# A helical minibinder against a phage head-tail adaptor

The binder covers a surface of the phage head-tail adaptor made largely of loops, together with a short helical segment and neighboring strands. Exposed aromatic and aliphatic side chains lie there among polar and charged ones.

Target: MTKDYELVLIDNSASTVNDIGNVITTEVRTPVLCGIRSVTRSEHYAAAANDLKPEIVFIINKYEYTGQKEAEFENARYRIIRTFVPDKNKDISDFEDMELVCSGVME

Starting binder: SKYEKELARLEKEYYRLARRVKKIDAETEREYYKMVKEDKKGKYSDEELYKYYLKKLRDRVRGILREMKPLVRQIREVEQKIKEEAQNQ

Co-folded model of the target and the binder:
Amino acid sequence: MTKDYELVLIDNSASTVNDIGNVITTEVRTPVLCGIRSVTRSEHYAAAANDLKPEIVFIINKYEYTGQKEAEFENARYRIIRTFVPDKNKDISDFEDMELVCSGVME
Amino acid sequence: SKYEKELARLEKEYYRLARRVKKIDAETEREYYKMVKEDKKGKYSDEELYKYYLKKLRDRVRGILREMKPLVRQIREVEQKIKEEAQNQ
């Protein structure tokens, strides 16, 4: 998969306590190159069984993923609801591919 | 053509590096499963162990992946040259 887009992987797991005792979460942002595909019908149905609403799938280099739960693409925030490494990772172009199935952040 | 010979050379080097990455990947994954099994008292959460594993894997393969990036670009360039030759026939 040709990866021509920029995706920002977001890790919110770091936190500190400020001077008045409130927990402050620190975003660690990691830009990566990605490809994009639409969600398949079967993926939509599988996610719906767990009350999840996938919107988009990002294809990244699997070795750049470190467990982030959110991503940002074109100024929109997404939650990473599933990660998947395709079986065809034996080919030169697909060797490193990983899929991030994402839903929009519903506010 | 000279581009087809160059492509074969580039692909051979790419797959040599890819095999090294796959070997490291498999070894690191085995270490991860052992670490999960041996954490009998649940000292670390599943997420902590998984993030540690992913970081370790990335660190181990990073240099090899860096070597592979220019090969992918060169392969794409040579493939384009071969396509251009075929169009001129």

Every structure and every effect on binding described here is a computational prediction, not a measurement.

## Around the target's I92–F95 loop

The first candidate is K22→E, on binder helix 1, where the lysine rests against target F95. Predicted binding after the mutation is about the same. The glutamate only grazes F95, which suggests that the lysine contributes little. The starting design remains the running best.

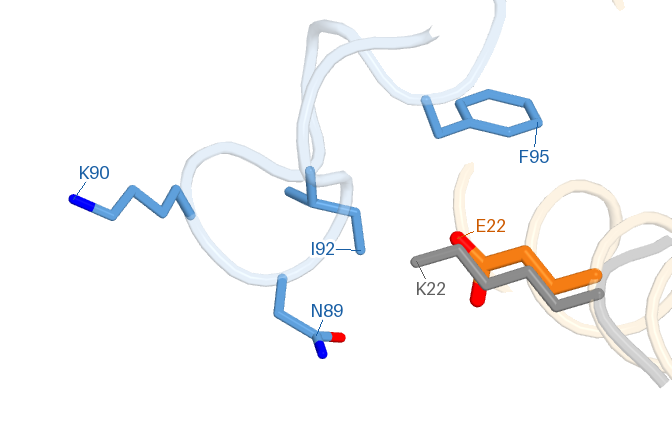
K22→E near target N89, K90, I92 and F95, with the old side chain in gray, the new one in orange and target residues in blue. The close-ups each come from a single predicted structure, whose polar contacts are dashed; the text follows the consensus of the predictions, so the two can differ.

Next comes K69→Y, on helix 2, where the lysine has no lasting contact with the target. The result is predicted to bind far more tightly and becomes the running best. The pose shifts, and the tyrosine lies against target L33, N61 and F95 while hydrogen-bonding to E64. Its ring probably covers unused surface while its hydroxyl finds a polar partner, outweighing two salt bridges lost elsewhere.

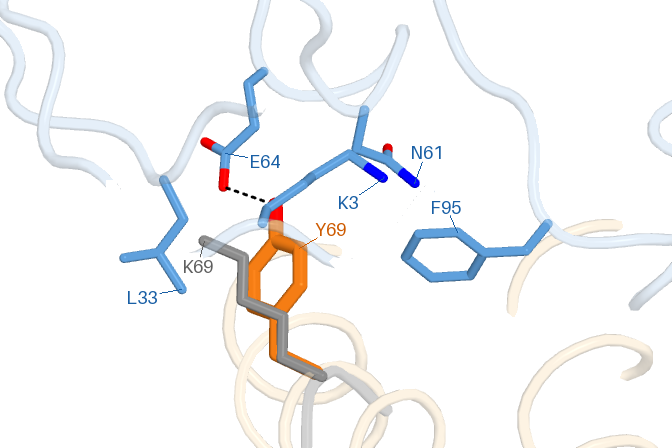
K69→Y among target K3, L33, N61, E64 and F95, with the old binder laid onto the new pose.

Y14→F removes the hydroxyl from a helix 1 ring that touches target I92 and F95. The model suggests that affinity stays about where it was, and the mutation is not kept. Phenylalanine holds on to F95 but loses I92, so the hydroxyl appears dispensable.

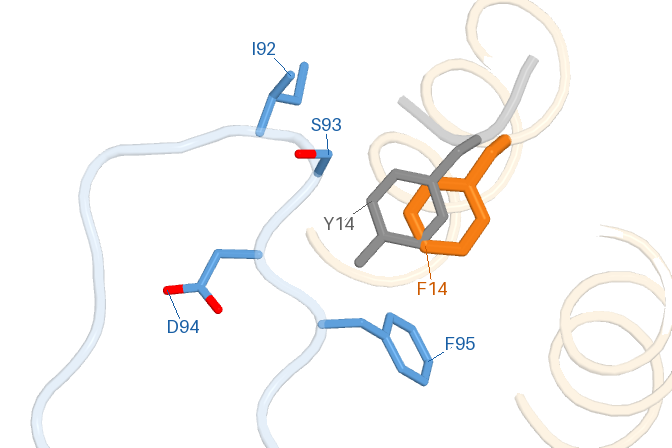
Y14→F beside target I92, S93, D94 and F95.

K22→Y replaces a lysine that now leans on target D94. Should it be made, recognition of the target is expected to continue essentially unaltered. The tyrosine meets target F95 and E96 and hydrogen-bonds to the latter, but these added contacts bring no clear benefit. Lysine stays.

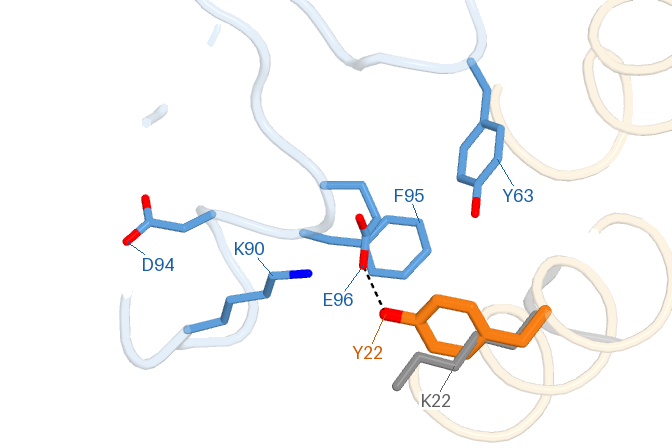
K22→Y with target Y63, K90, D94, F95 and E96.

## Helix 2 over the target's T66

L54→G removes a binder side chain that sits against target T66. Its predicted effect on binding is unfavorable, so leucine is retained. Glycine hardly reaches T66, and the salt bridge from binder K51 to target D11 disappears. Lost nonpolar contact and a more flexible helix are both plausible causes.

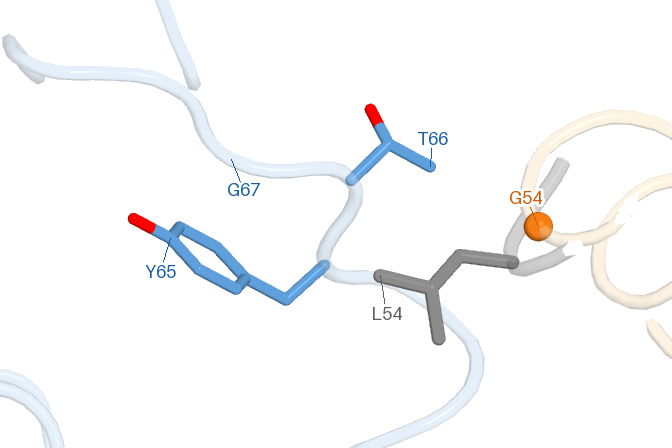
L54→G opposite target Y65, T66 and G67.

K55→Q changes the next binder residue, which also contacts target T66. Computed binding afterward is much the same, and the running best stands. Glutamine keeps the T66 contact, suggesting that a positive charge is unnecessary here.

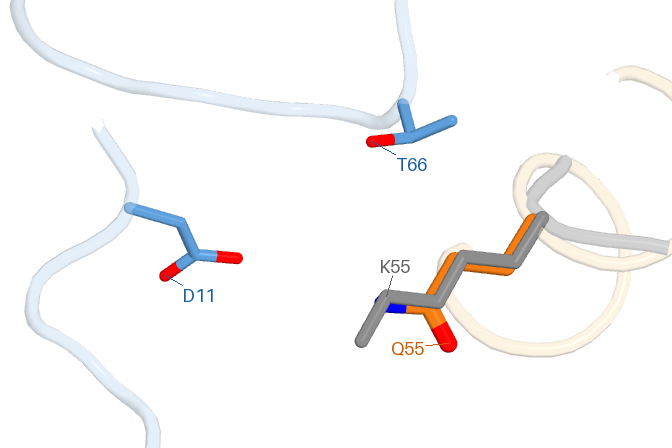
K55→Q near target D11 and T66.

With R58→D, the residue under evaluation is a binder arginine that stretches across target Y63, E64 and T66 and forms a salt bridge with E64. This candidate is modelled as a far looser binder and is set aside. Aspartate reaches only T66, and binder L65 and Y69 lose contact with target Y63 and N61, respectively. The short side chain probably leaves the patch uncovered, and its charge may repel E64.

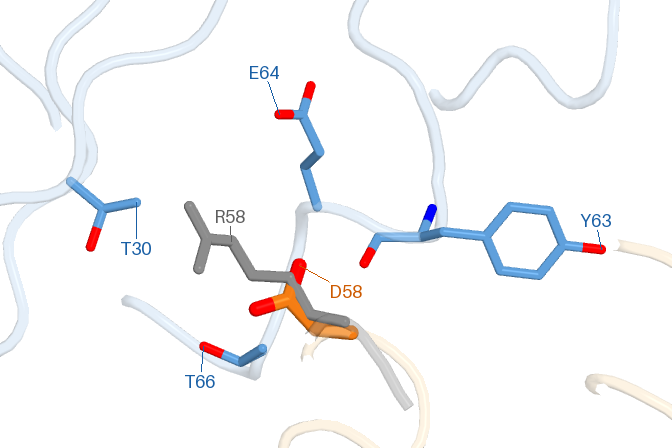
R58→D facing target T30, Y63, E64 and T66.

K55→I returns to the binder lysine that lies against target T66. The model puts affinity higher than before, and the mutation joins the running best. Isoleucine also contacts T66, and its branched hydrocarbon may suit the threonine's methyl group better than flexible, polar lysine or glutamine does. Binder R58 loses its salt bridge to E64 here, so that arginine's reach may matter more than its ion pair.

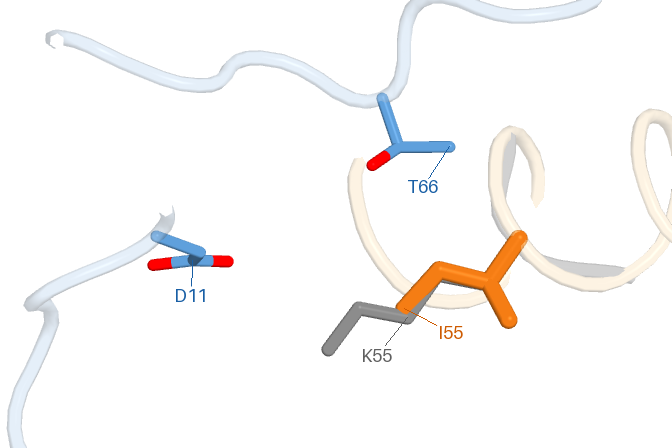
K55→I near target D11 and T66.

## The contacts with target Y63 and I92

D25→L replaces a helix 1 aspartate that touches target Y63 and hydrogen-bonds to it. With this mutation, recognition is predicted to deteriorate, so aspartate stays. Leucine still touches Y63 but cannot make the bond, and binder R58, V61 and L65 all lose contact with that ring. The hydrogen bond may hold Y63 in place for helix 2.

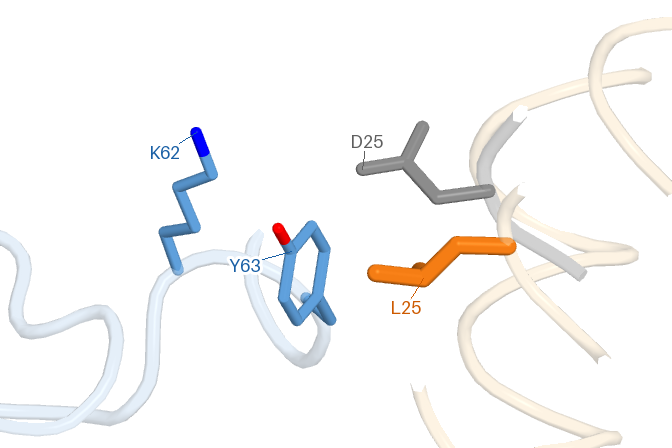
D25→L beside target K62 and Y63.

Y15→N shortens a helix 1 residue resting on target I92. The prediction is no appreciable effect, and the mutation is not carried forward. Asparagine scarcely reaches I92, implying that this ring's contact is peripheral.

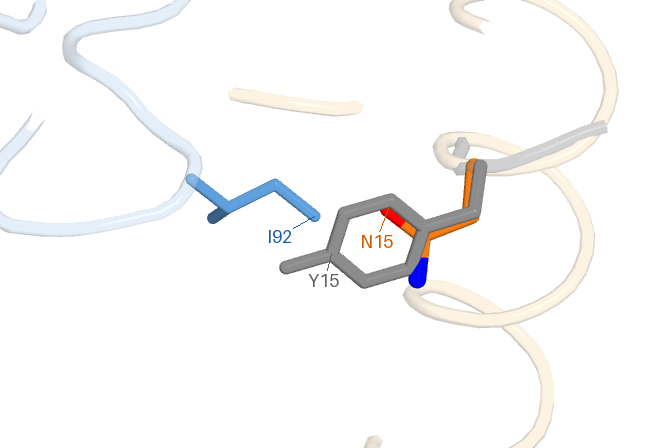
Y15→N next to target I92.

L57→Y + R58→V + I75→V alters three helix 2 residues: L57 touches target Y63, R58 spans Y63, E64 and T66, and I75 touches I92. Predicted binding after these mutations is far weaker, and none is kept. The pose shifts, Y57 and V58 only brush Y63, and V75 meets target M1, while binder E11 and Y15 also lose I92. Losing the arginine is a plausible cause, given R58→D, but the three effects cannot be separated.

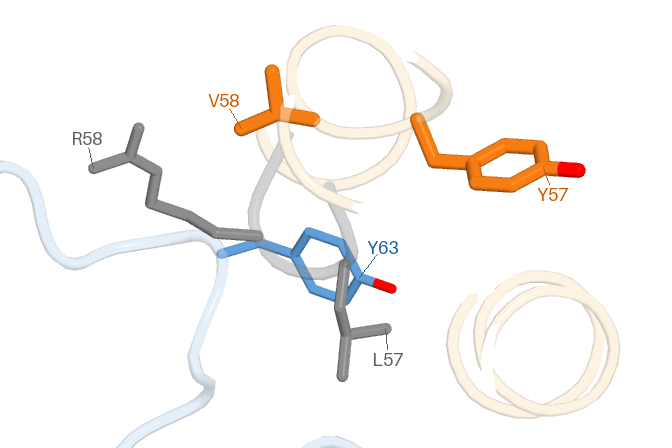
R58→V and L57→Y around target Y63, with the old binder laid onto the new pose.

## The target's D91–E96 stretch

Y14→F + K22→Y + R76→S involves both helices. Binder Y14 touches target I92 and F95, and K22 now pairs with target E96 while lying near the like-charged K62. Binder R76 forms a salt bridge with target D91 and a hydrogen bond with S93. The combination is a tighter binder in the model and becomes the running best.

F14 keeps both contacts, Y22 lies against F95 and E96 with a hydrogen bond to E96, and S76 has no steady partner. Relief of repulsion near K62 could help. However, the first two mutations are each neutral in an earlier background and the third is never tried alone, so none can be given the credit.

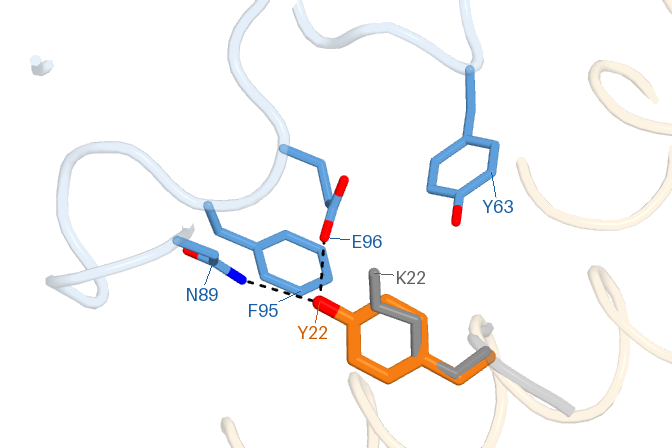
K22→Y, one of the three mutations, with target Y63, N89, F95 and E96.

E11→K reverses the charge of a helix 1 residue touching target I92. Modelled affinity remains about where it was, and glutamate stays. Lysine touches I92 too, probably because either side chain can offer its methylene groups.

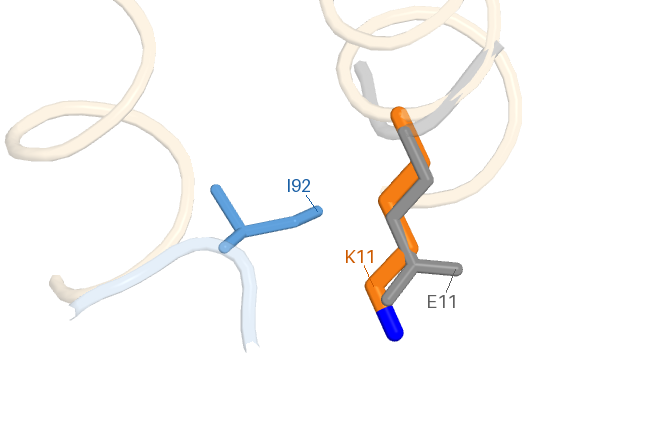
E11→K next to target I92.

## Along the binding face of helix 2

K51→R replaces a binder lysine that forms a salt bridge with target D11 and a hydrogen bond with S13. Should the swap be made, predicted recognition is little changed, so lysine remains. Arginine keeps both interactions and adds a hydrogen bond to the backbone of target T66, but either cation seems sufficient.

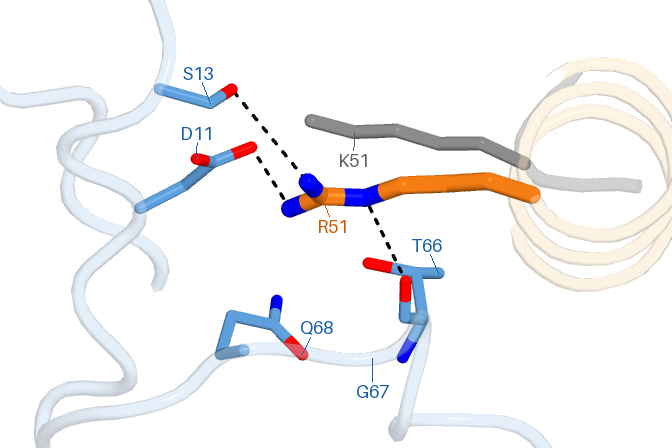
K51→R among target D11, S13, T66, G67 and Q68.

V61→I enlarges a binder residue in contact with target Y63. The computed effect on binding is negligible, and valine is retained. Isoleucine meets the same ring, and its extra carbon apparently finds little more to cover.

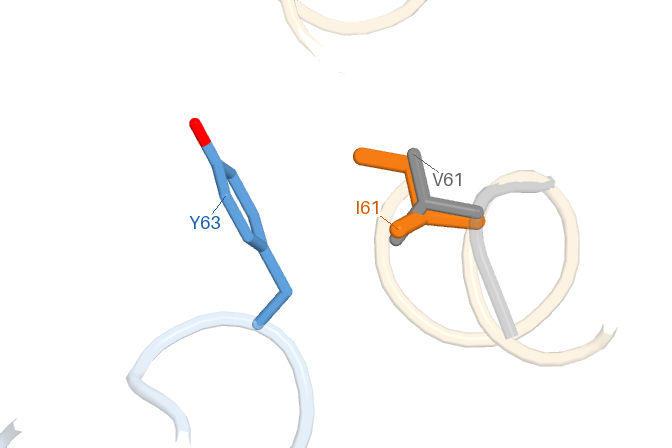
V61→I against target Y63.

M68→L exchanges a binder methionine lying against target F95. Binding afterward is predicted to be about the same, and the running best is unchanged. Leucine preserves the contact, suggesting that either nonpolar shape fits.

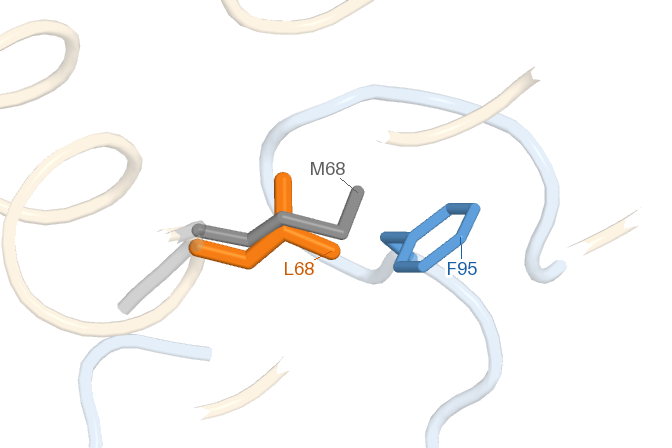
M68→L against target F95.

## The whole interface

The overall best carries Y14→F + K22→Y + K55→I + K69→Y + R76→S. It is predicted to bind far better than the start, with a confidently modelled interface.

Final binder: SKYEKELARLEKEFYRLARRVYKIDAETEREYYKMVKEDKKGKYSDEELYKYYLIKLRDRVRGILREMYPLVRQISEVEQKIKEEAQNQ

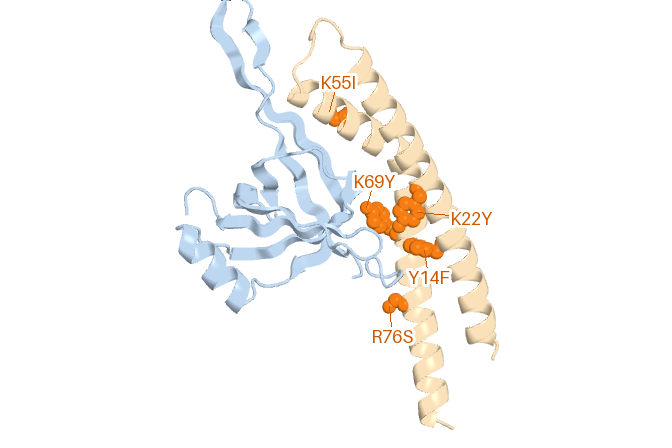
The final complex, with the target in pale blue, the binder in pale orange and side chains that differ from the start as orange spheres.

The predictions most strongly favor tyrosine at binder position 69, which in the final complex touches target K3, L33 and N61 and hydrogen-bonds to E64. Over the target's Y63–T66 segment, they favor a long arginine at 58, a hydrogen-bonding aspartate at 25, and aliphatic side chains at 54 and 55.

Around target I92, F95 and E96, they favor phenylalanine at 14, tyrosine at 22 and serine at 76, though only as a set. Binder positions 11 and 15 appear tolerant, 51 accepts lysine or arginine, and 61 and 68 accept similar nonpolar residues.

The predictions argue against glycine at 54, leucine in place of the hydrogen bond at 25, and a short or acidic side chain at 58.